Student: Which surface does this nanobody cover on its target, a carrier domain-containing protein from Bacteroidota?

The target sequence is MDILNLIYESIDEINLDLESGKQIEKREDAILFGANSNLDSMGLVNLITIVEQKIEDITGEFISIADERAMSMEYNPFSDVSSLKKHVEMLLDENKN

The starting nanobody is QVQLQESGGGLVQPGGSLRLSCAASGSLSKDYMMGWYRQPPGKQREWVATIIGERYTLYADSVKGRFAISRDNAKNTVYLQMNDLKPEDTAVYYCNADVGGYWSWGQGTQVTVSS

Backbone model:
Amino acid sequence: MDILNLIYESIDEINLDLESGKQIEKREDAILFGANSNLDSMGLVNLITIVEQKIEDITGEFISIADERAMSMEYNPFSDVSSLKKHVEMLLDENKN
Amino acid sequence: QVQLQESGGGLVQPGGSLRLSCAASGSLSKDYMMGWYRQPPGKQREWVATIIGERYTLYADSVKGRFAISRDNAKNTVYLQMNDLKPEDTAVYYCNADVGGYWSWGQGTQVTVSS
Repeated sequence: MDILNLIYESIDEINLDLESGKQIEKREDAILFGANSNLDSMGLVNLITIVEQKIEDITGEFISIADERAMSMEYNPFSDVSSLKKHVEMLLDENKN
Repeated sequence: QVQLQESGGGLVQPGGSLRLSCAASGSLSKDYMMGWYRQPPGKQREWVATIIGERYTLYADSVKGRFAISRDNAKNTVYLQMNDLKPEDTAVYYCNADVGGYWSWGQGTQVTVSS
């Protein structure tokens, strides 16, 4: 499973509903949430939901990516694409059994 | 910068209820993630609940159905309604908010559930 591409596809879906000046760039350092993000909180929730849906479609299992571990990290993994990718990869590696 | 202040802690009997408040000051907008955590005696801090935006809520399994997180944007305040309290809920409760990709924490408020 290509997690980076899965996140980029999720961004493409979010971008369908965003104005052209507010679309999220498909780059590893793209900001997803925080003071400098083009997403508001509803946009972030939609992105999380789409990512979870795409994972379930591929694996047959629902895995919450907004879990206790994400909420306990020193750096918020929903802040940018690279951090989200690493978090999703970690969750999927733990569930490989 | 965001400054957070918890209130509403206290002593309560098992089965009772408490409502915690977390007032935020500074540049906090409704787009921040805010949450509640707790540190039981002799244990590590653990996540309790998070609210994203106005209505997207997440809960630890241990508190689902008993606790409810909410926010009042006009007062810039997040609440934790705690019902059916158990001795295991005894802890210092902290609120936090996401600030620039890092969590900003309050000072904590003590909740003690004891008969």

Tutor: It covers two neighbouring stretches. One runs from the target's loop residue Phe33 past Asp40 to Val45 in a helix. The other runs from helical Glu68 and Met71 into a loop bearing Tyr75, Asn76 and Phe78. The nanobody's CDR1 and CDR2 reach the first, CDR3 meets the second, and its Tyr37, Trp47 and Thr50 gather around the target's Met71.

Every structure and binding change here is a computational prediction, with nothing measured. All mutations are in the nanobody, numbered sequentially along the chain and not by an antibody scheme.

Student: What does the first step, Asp31→Phe, Tyr102→Arg and Trp103→Phe, do?

Tutor: It ranks worse, and no reliable pose emerges. In CDR3, Trp103 originally hydrogen-bonds to the target's Met73 backbone and Tyr102 lies against its Tyr75. Phenylalanine cannot donate that bond and arginine gives up a ring, but any of the three mutations could be responsible.

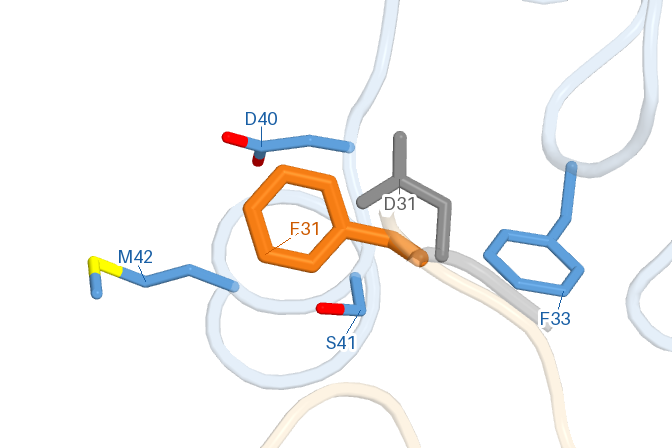
Asp31→Phe overlaid on the earlier pose near target Asp40 and Ser41, with the old side chain gray, the new one orange and target residues blue. Each close-up shows one of several predicted models, with close polar atoms joined by dashes; the text follows the consensus of the predictions, so the two can differ.

Student: And Gly53→Asn with Gly101→Ser?

Tutor: Computed binding hardly moves. Asn53 in CDR2 only grazes the target's Ser41, Met42 and Val45. Position 101 loses its backbone hydrogen bond to target Asn76, and Trp103 loses its contacts too. The contacts don't explain why that costs so little.

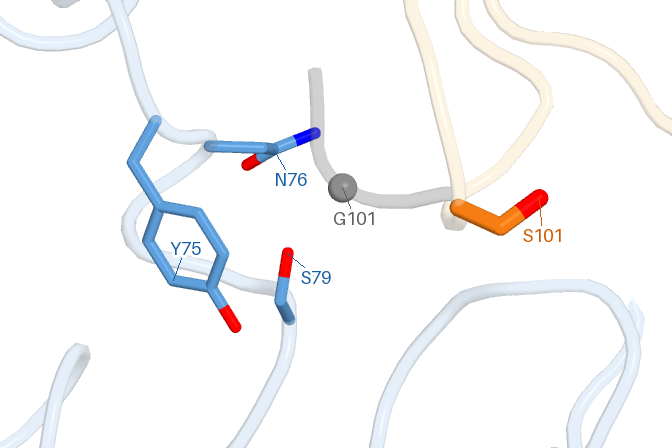
Gly101→Ser beside target Tyr75, Asn76 and Ser79.

Student: What about Ile52→Ser and Gly101→Met?

Tutor: The pair ranks far worse, leaving the binding mode uncertain. Ile52 in CDR2 rests on the target's Ser41 and Val45, and a small polar serine may leave that patch uncovered. Methionine's share is unknown.

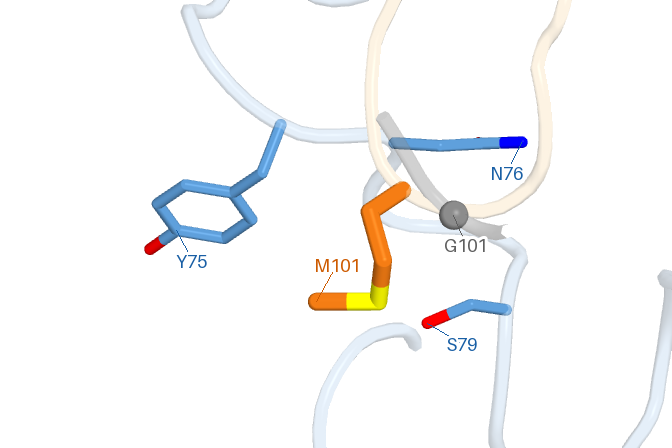
Gly101→Met beside target Tyr75, Asn76 and Ser79.

Student: Next, Thr50→Ile and Gly53→Tyr?

Tutor: Computed binding falls sharply, with no dependable placement. Thr50 touches the target's Met71, while Gly53 just skims its Ser41. Both replacements add bulk, so crowding is plausible.

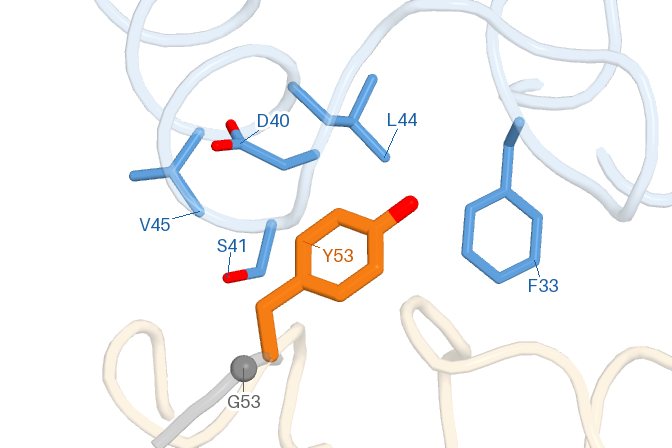
Gly53→Tyr near target Asp40, Ser41 and Val45.

Student: How do Gly53→Lys and Tyr102→Asp fare?

Tutor: They are predicted to destabilize the complex greatly, and the pose is unresolved. Aspartate replaces a ring lying on the target's Tyr75 and adds negative charge near an acidic loop, which may hurt. Lys53 could also contribute.

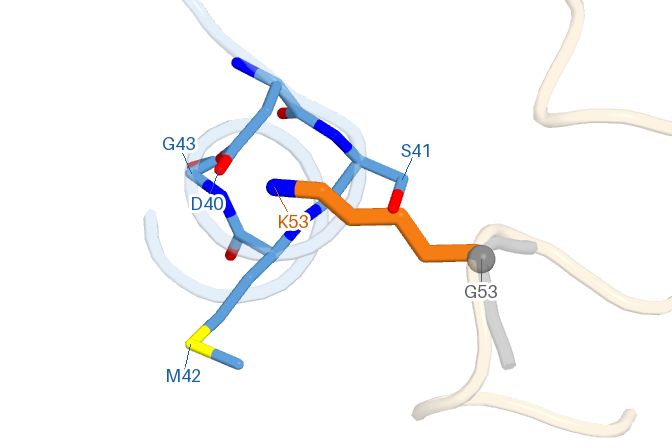
Gly53→Lys overlaid on the earlier pose near target Asp40, Ser41 and Met42.

Student: What of Tyr32→Asn, Tyr56→Trp and Gly101→Lys?

Tutor: This ranks better and becomes the current lead. Lys101 keeps the backbone bond to the target's Asn76, lies along Tyr75 and Ser79, forms a salt bridge with Asp80 and hydrogen-bonds to Ser83. A long, positively tipped side chain seems to suit that stretch. In CDR2, Trp56 extends its position's reach from target Val45 to Ile48 and Ala66, although Ile52 leaves Val45. Asn32 makes no lasting contact. The credit cannot be divided.

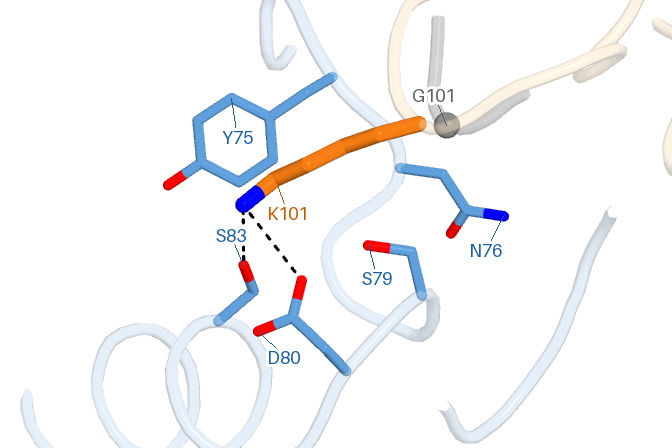
Gly101→Lys with target Tyr75, Asn76, Ser79, Asp80 and Ser83.

Student: From that lead, Asp31→His and Leu58→Trp?

Tutor: Expected affinity drops steeply, with no trustworthy pose. Asp31 in CDR1 sits close to the like-charged target Asp40, but it also hydrogen-bonds to Ser41. Histidine may disrupt those bonds, or tryptophan may not fit where Leu58 brushes the target's Ala66 and Met71.

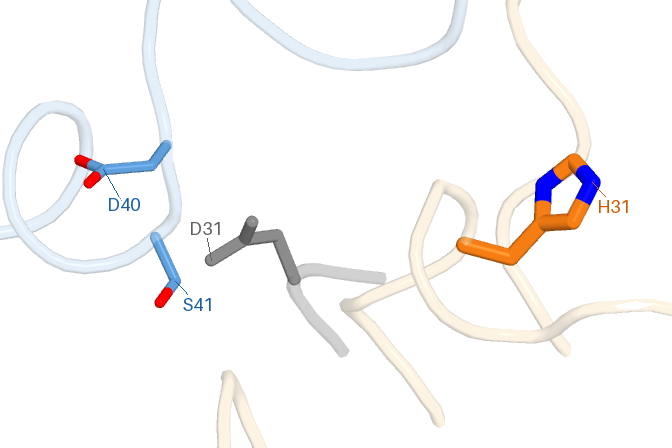
Asp31→His overlaid on the earlier pose beside target Asp40 and Ser41.

Student: And Asp31→Ser, Met33→Leu and Asp98→Thr?

Tutor: These rank much worse and give no clear docking. The nanobody's Met33 nestles against the target's Phe33, Asn76 and Phe78, and Asp98 in CDR3 hydrogen-bonds to that same Asn76. Branched replacements may fit this shared site poorly, though Ser31 is also a suspect.

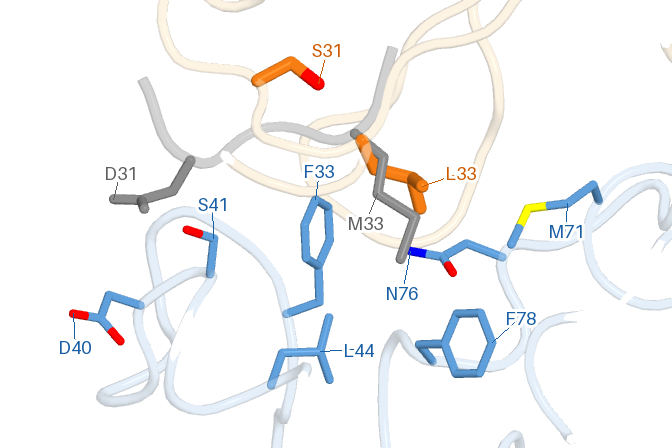
Met33→Leu and Asp31→Ser with target Phe33, Asp40, Ser41, Asn76 and Phe78.

Student: What happens with Trp56→Tyr and Tyr102→Trp?

Tutor: Computed binding goes up, and both carry forward. The restored Tyr56 keeps the target's Val45 and trades Ile48 and Ala66 for Met42. Trp102 lies on target Tyr75 as tyrosine did, perhaps benefiting from a broader ring. The reversal suggests that tryptophan at 56 is dispensable.

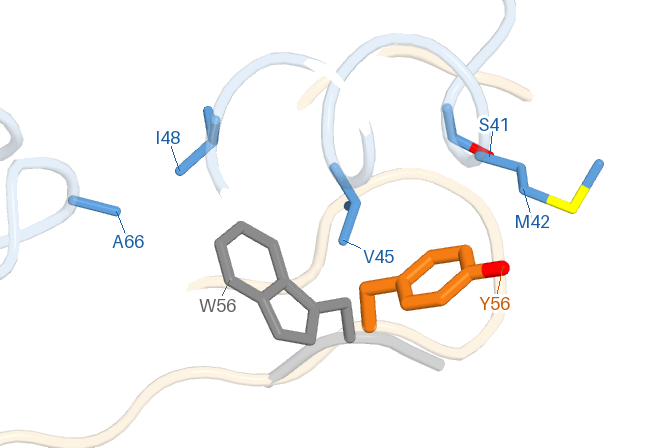
Trp56→Tyr with target Met42, Val45, Ile48 and Ala66.

Student: Then Ile52→Asn, Tyr56→Asn and Leu58→Phe?

Tutor: A large loss of affinity is predicted, and the pose becomes doubtful. Ile52 and Tyr56 cover the target's Ser41, Met42 and Val45. Polar amides are probably poor partners for that largely greasy patch, and Phe58 adds bulk of unknown effect.

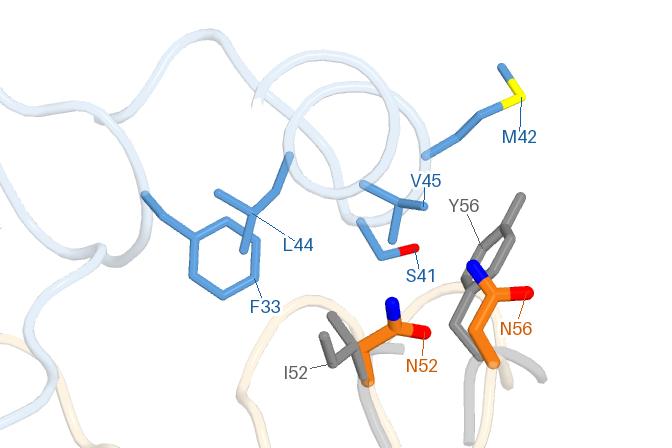
Ile52→Asn and Tyr56→Asn overlaid on the earlier pose near target Ser41, Met42 and Val45.

Student: How about Asp31→Tyr with Trp103→Ser?

Tutor: That ranks far below the current lead, without a settled pose. Trp103 spans the target's Glu74 to Asn76 and bonds to the backbone of Met73 and Tyr75. Serine cannot cover as much, and Tyr31 may upset the bonds to target Ser41.

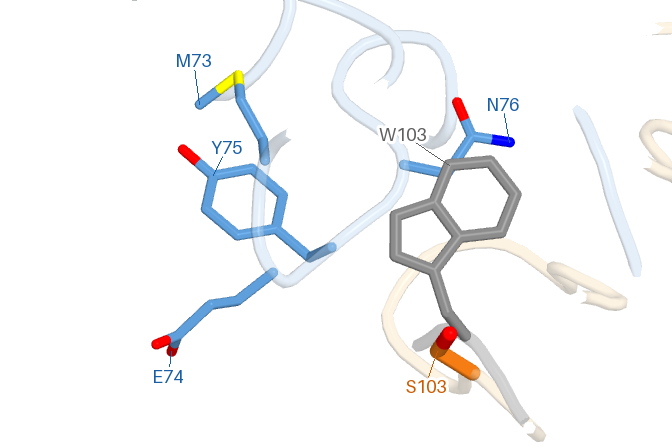
Trp103→Ser overlaid on the earlier pose beside target Met73, Glu74, Tyr75 and Asn76.

Student: And Asp31→Thr with Tyr56→Leu?

Tutor: Computed binding goes down a long way, and no convincing complex forms. Threonine removes the like charge beside the target's Asp40 but may lose the Ser41 bonds. Leucine, though hydrophobic, may cover its Met42 and Val45 less well than a ring.

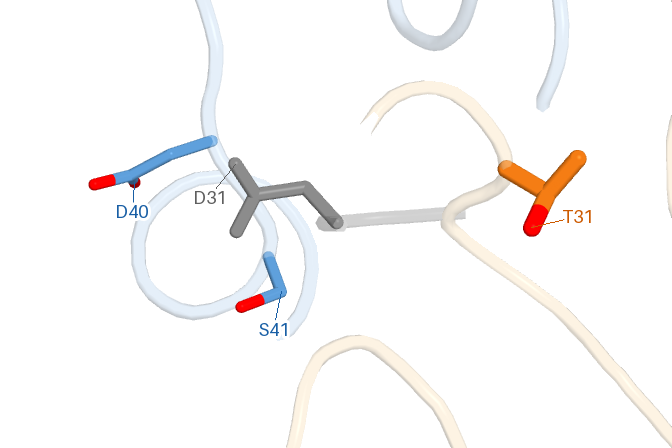
Asp31→Thr overlaid on the earlier pose beside target Asp40 and Ser41.

Student: What do Asp31→Asn and Trp103→Tyr give?

Tutor: They are predicted to stabilize the complex, making a new lead. Asn31 exchanges the bonds to target Ser41 for bonds to Ser37 and the backbone of Ser37 and Leu39, and it touches Phe33. An amide sheds the charge and can donate hydrogen bonds, and its shape probably matters, since other neutral residues here appear only in losing steps.

Tyr103 still covers the target's Glu74 to Asn76, without tryptophan's backbone bonds. Ile52 shifts from target Ser41 to Phe33, and Lys101 loses its salt bridge, so that link appears optional.

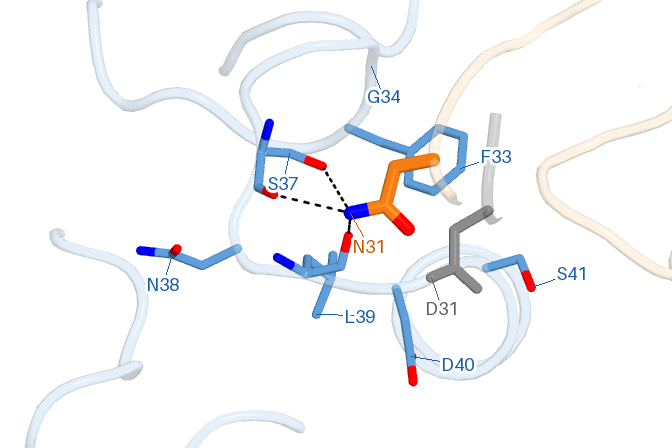
Asp31→Asn with target Phe33, Ser37, Leu39, Asp40 and Ser41.

Student: Next, Asn32→Phe and Tyr56→Arg?

Tutor: The design ranks far worse, its pose undetermined. Asn32 scarcely meets the target, whereas Tyr56 rests on its Ser41, Met42 and Val45. Putting a charge on that patch is a plausible cost, though Phe32 might disturb CDR1.

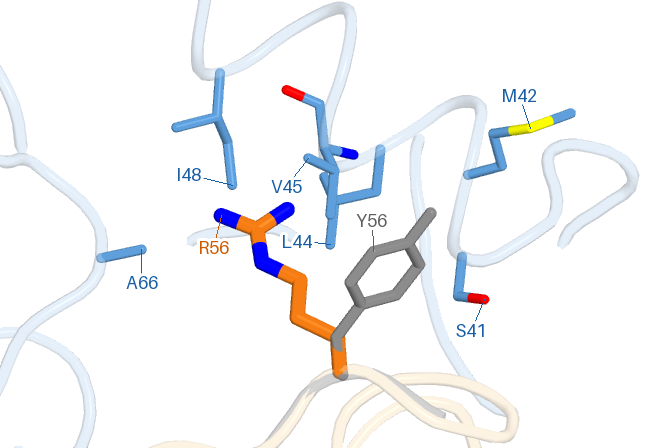
Tyr56→Arg overlaid on the earlier pose near target Ser41, Met42 and Val45.

Student: What about Gly100→Asn and Lys101→Asn?

Tutor: They are expected to reduce affinity sharply. Position 100 loses its backbone hydrogen bond to the target's Asn76, and Asp98 loses one to the backbone of Ala35. Asn101 keeps lysine's contacts and adds a bond to target Ser79, so extra contacts guarantee nothing. Glycine may allow a CDR3 turn that asparagine distorts.

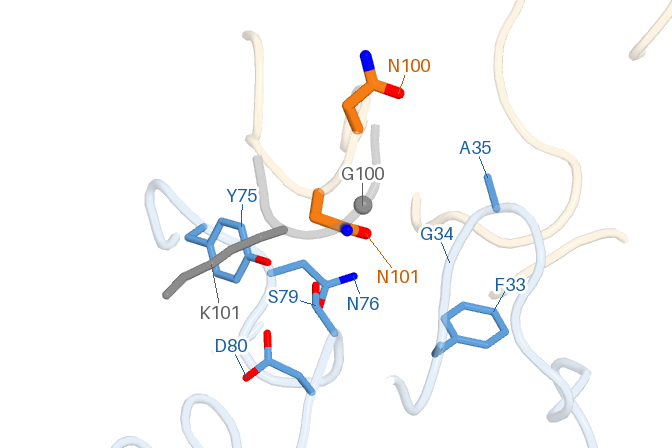
Lys101→Asn and Gly100→Asn with target Ala35, Tyr75, Asn76 and Ser79.

Student: And Ser29→Lys with Ile52→Phe?

Tutor: Predicted affinity rises, and this becomes the current lead. Ile52 touches only the target's Phe33, while Phe52 also reaches Leu44, Met71 and Phe78. The larger ring seems to fill a hydrophobic hollow between the two stretches, as the nanobody's Met33 gives up its contact with target Phe33. Lys29 in CDR1 stays against target Ala35 but loses serine's backbone bond. Phe52 is the likelier contributor, though it is never tested alone.

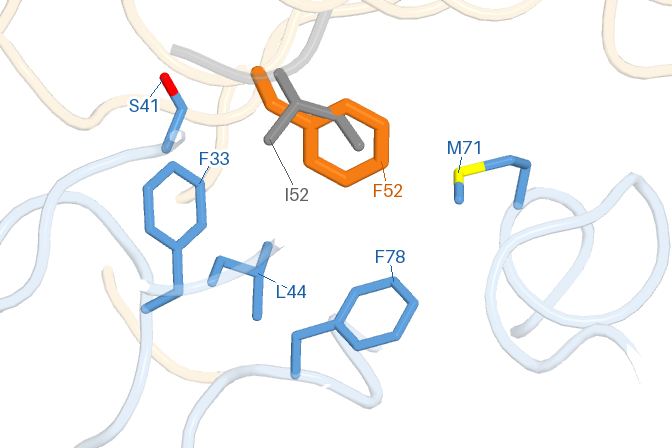
Ile52→Phe among target Phe33, Leu44, Met71 and Phe78.

Student: How do Asn31→Tyr, Asn32→Tyr and Phe52→Leu compare?

Tutor: They rank much worse, with no credible pose. Tyr31 probably cannot reproduce the amide's bonds to the target's Ser37 and Leu39, and Leu52 may underfill the hollow. The part played by Tyr32 is unclear.

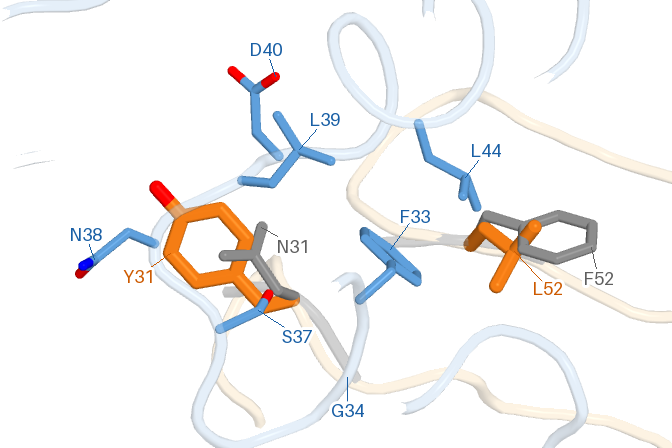
Asn31→Tyr and Phe52→Leu overlaid on the earlier pose near target Phe33, Ser37, Leu39 and Leu44.

Student: Then Lys101→Asp and Tyr103→Met?

Tutor: Strong destabilization is predicted, and the docking is uncertain. Asp101 brings negative charge toward a loop carrying the target's Glu74 and Asp80. Methionine also removes the flat ring lying along that loop.

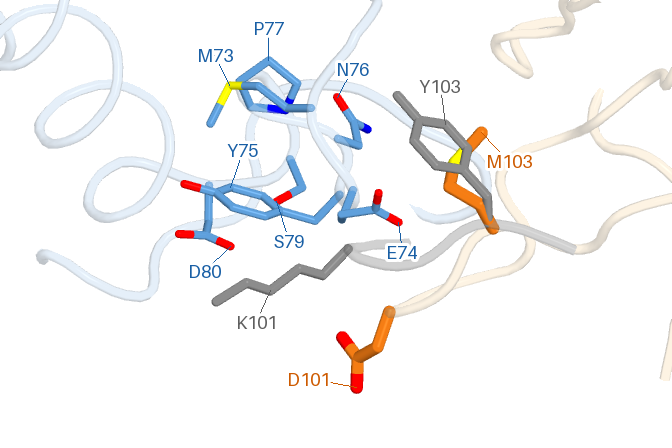
Tyr103→Met and Lys101→Asp overlaid on the earlier pose near target Glu74, Tyr75, Asn76 and Asp80.

Student: And Asn31→Tyr, Phe52→Ile and Tyr103→Leu?

Tutor: Computed binding falls heavily, and no pose stands out. The mutations alter the amide bonded to the target's Ser37, the ring in its hollow and the ring along its Tyr75. Isoleucine at 52 serves in earlier leads, so it seems unlikely to explain everything.

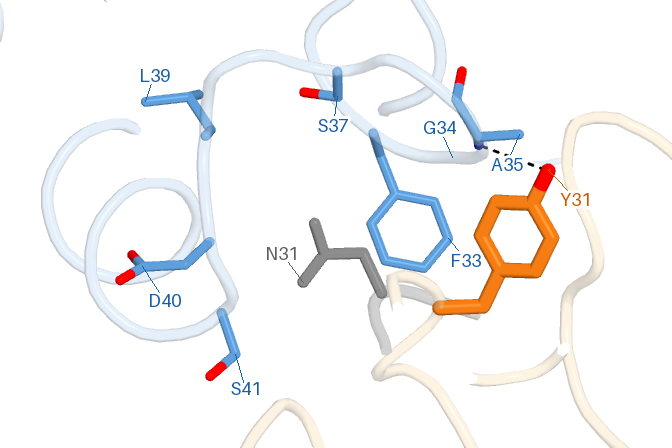
Asn31→Tyr with target Phe33, Ser37, Leu39 and Asp40.

Student: Which design comes out best overall?

Tutor: The lead formed by Ser29→Lys and Ile52→Phe, which also carries Asn31, Asn32, Lys101, Trp102 and Tyr103. It ranks far better than the start, with a confidently predicted interface.

Its sequence is QVQLQESGGGLVQPGGSLRLSCAASGSLKKNNMMGWYRQPPGKQREWVATIFGERYTLYADSVKGRFAISRDNAKNTVYLQMNDLKPEDTAVYYCNADVGKWYSWGQGTQVTVSS

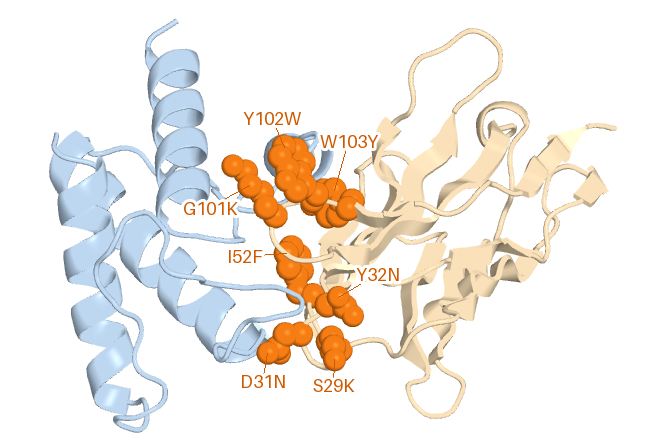
The whole final complex, with the target pale blue, the nanobody pale orange and side chains that differ from the start as orange spheres.

Student: So what does this target want from a binder?

Tutor: The predictions favor a hydrophobic centre with hydrogen bonds at its edges. Phenylalanine at nanobody position 52 fills the space between the target's Phe33, Leu44, Met71 and Phe78, supported by Met33, Tyr37, Trp47 and Thr50 around target Met71. An aromatic residue at 56 covers target Val45, and asparagine at 31 bonds to the loop at Ser37 and Leu39.

In CDR3, they favor Asp98 against the target's Ala35, Gly100 and Lys101 bonding through their backbones to its Asn76, and rings at 102 and 103 along its Tyr75.

They disfavor small polar residues at 52, non-aromatic ones at 56, 102 and 103, bulky rings at 31 and 58, and aspartate at 101 or 102. Since every step combines mutations, these preferences at single positions remain inferences.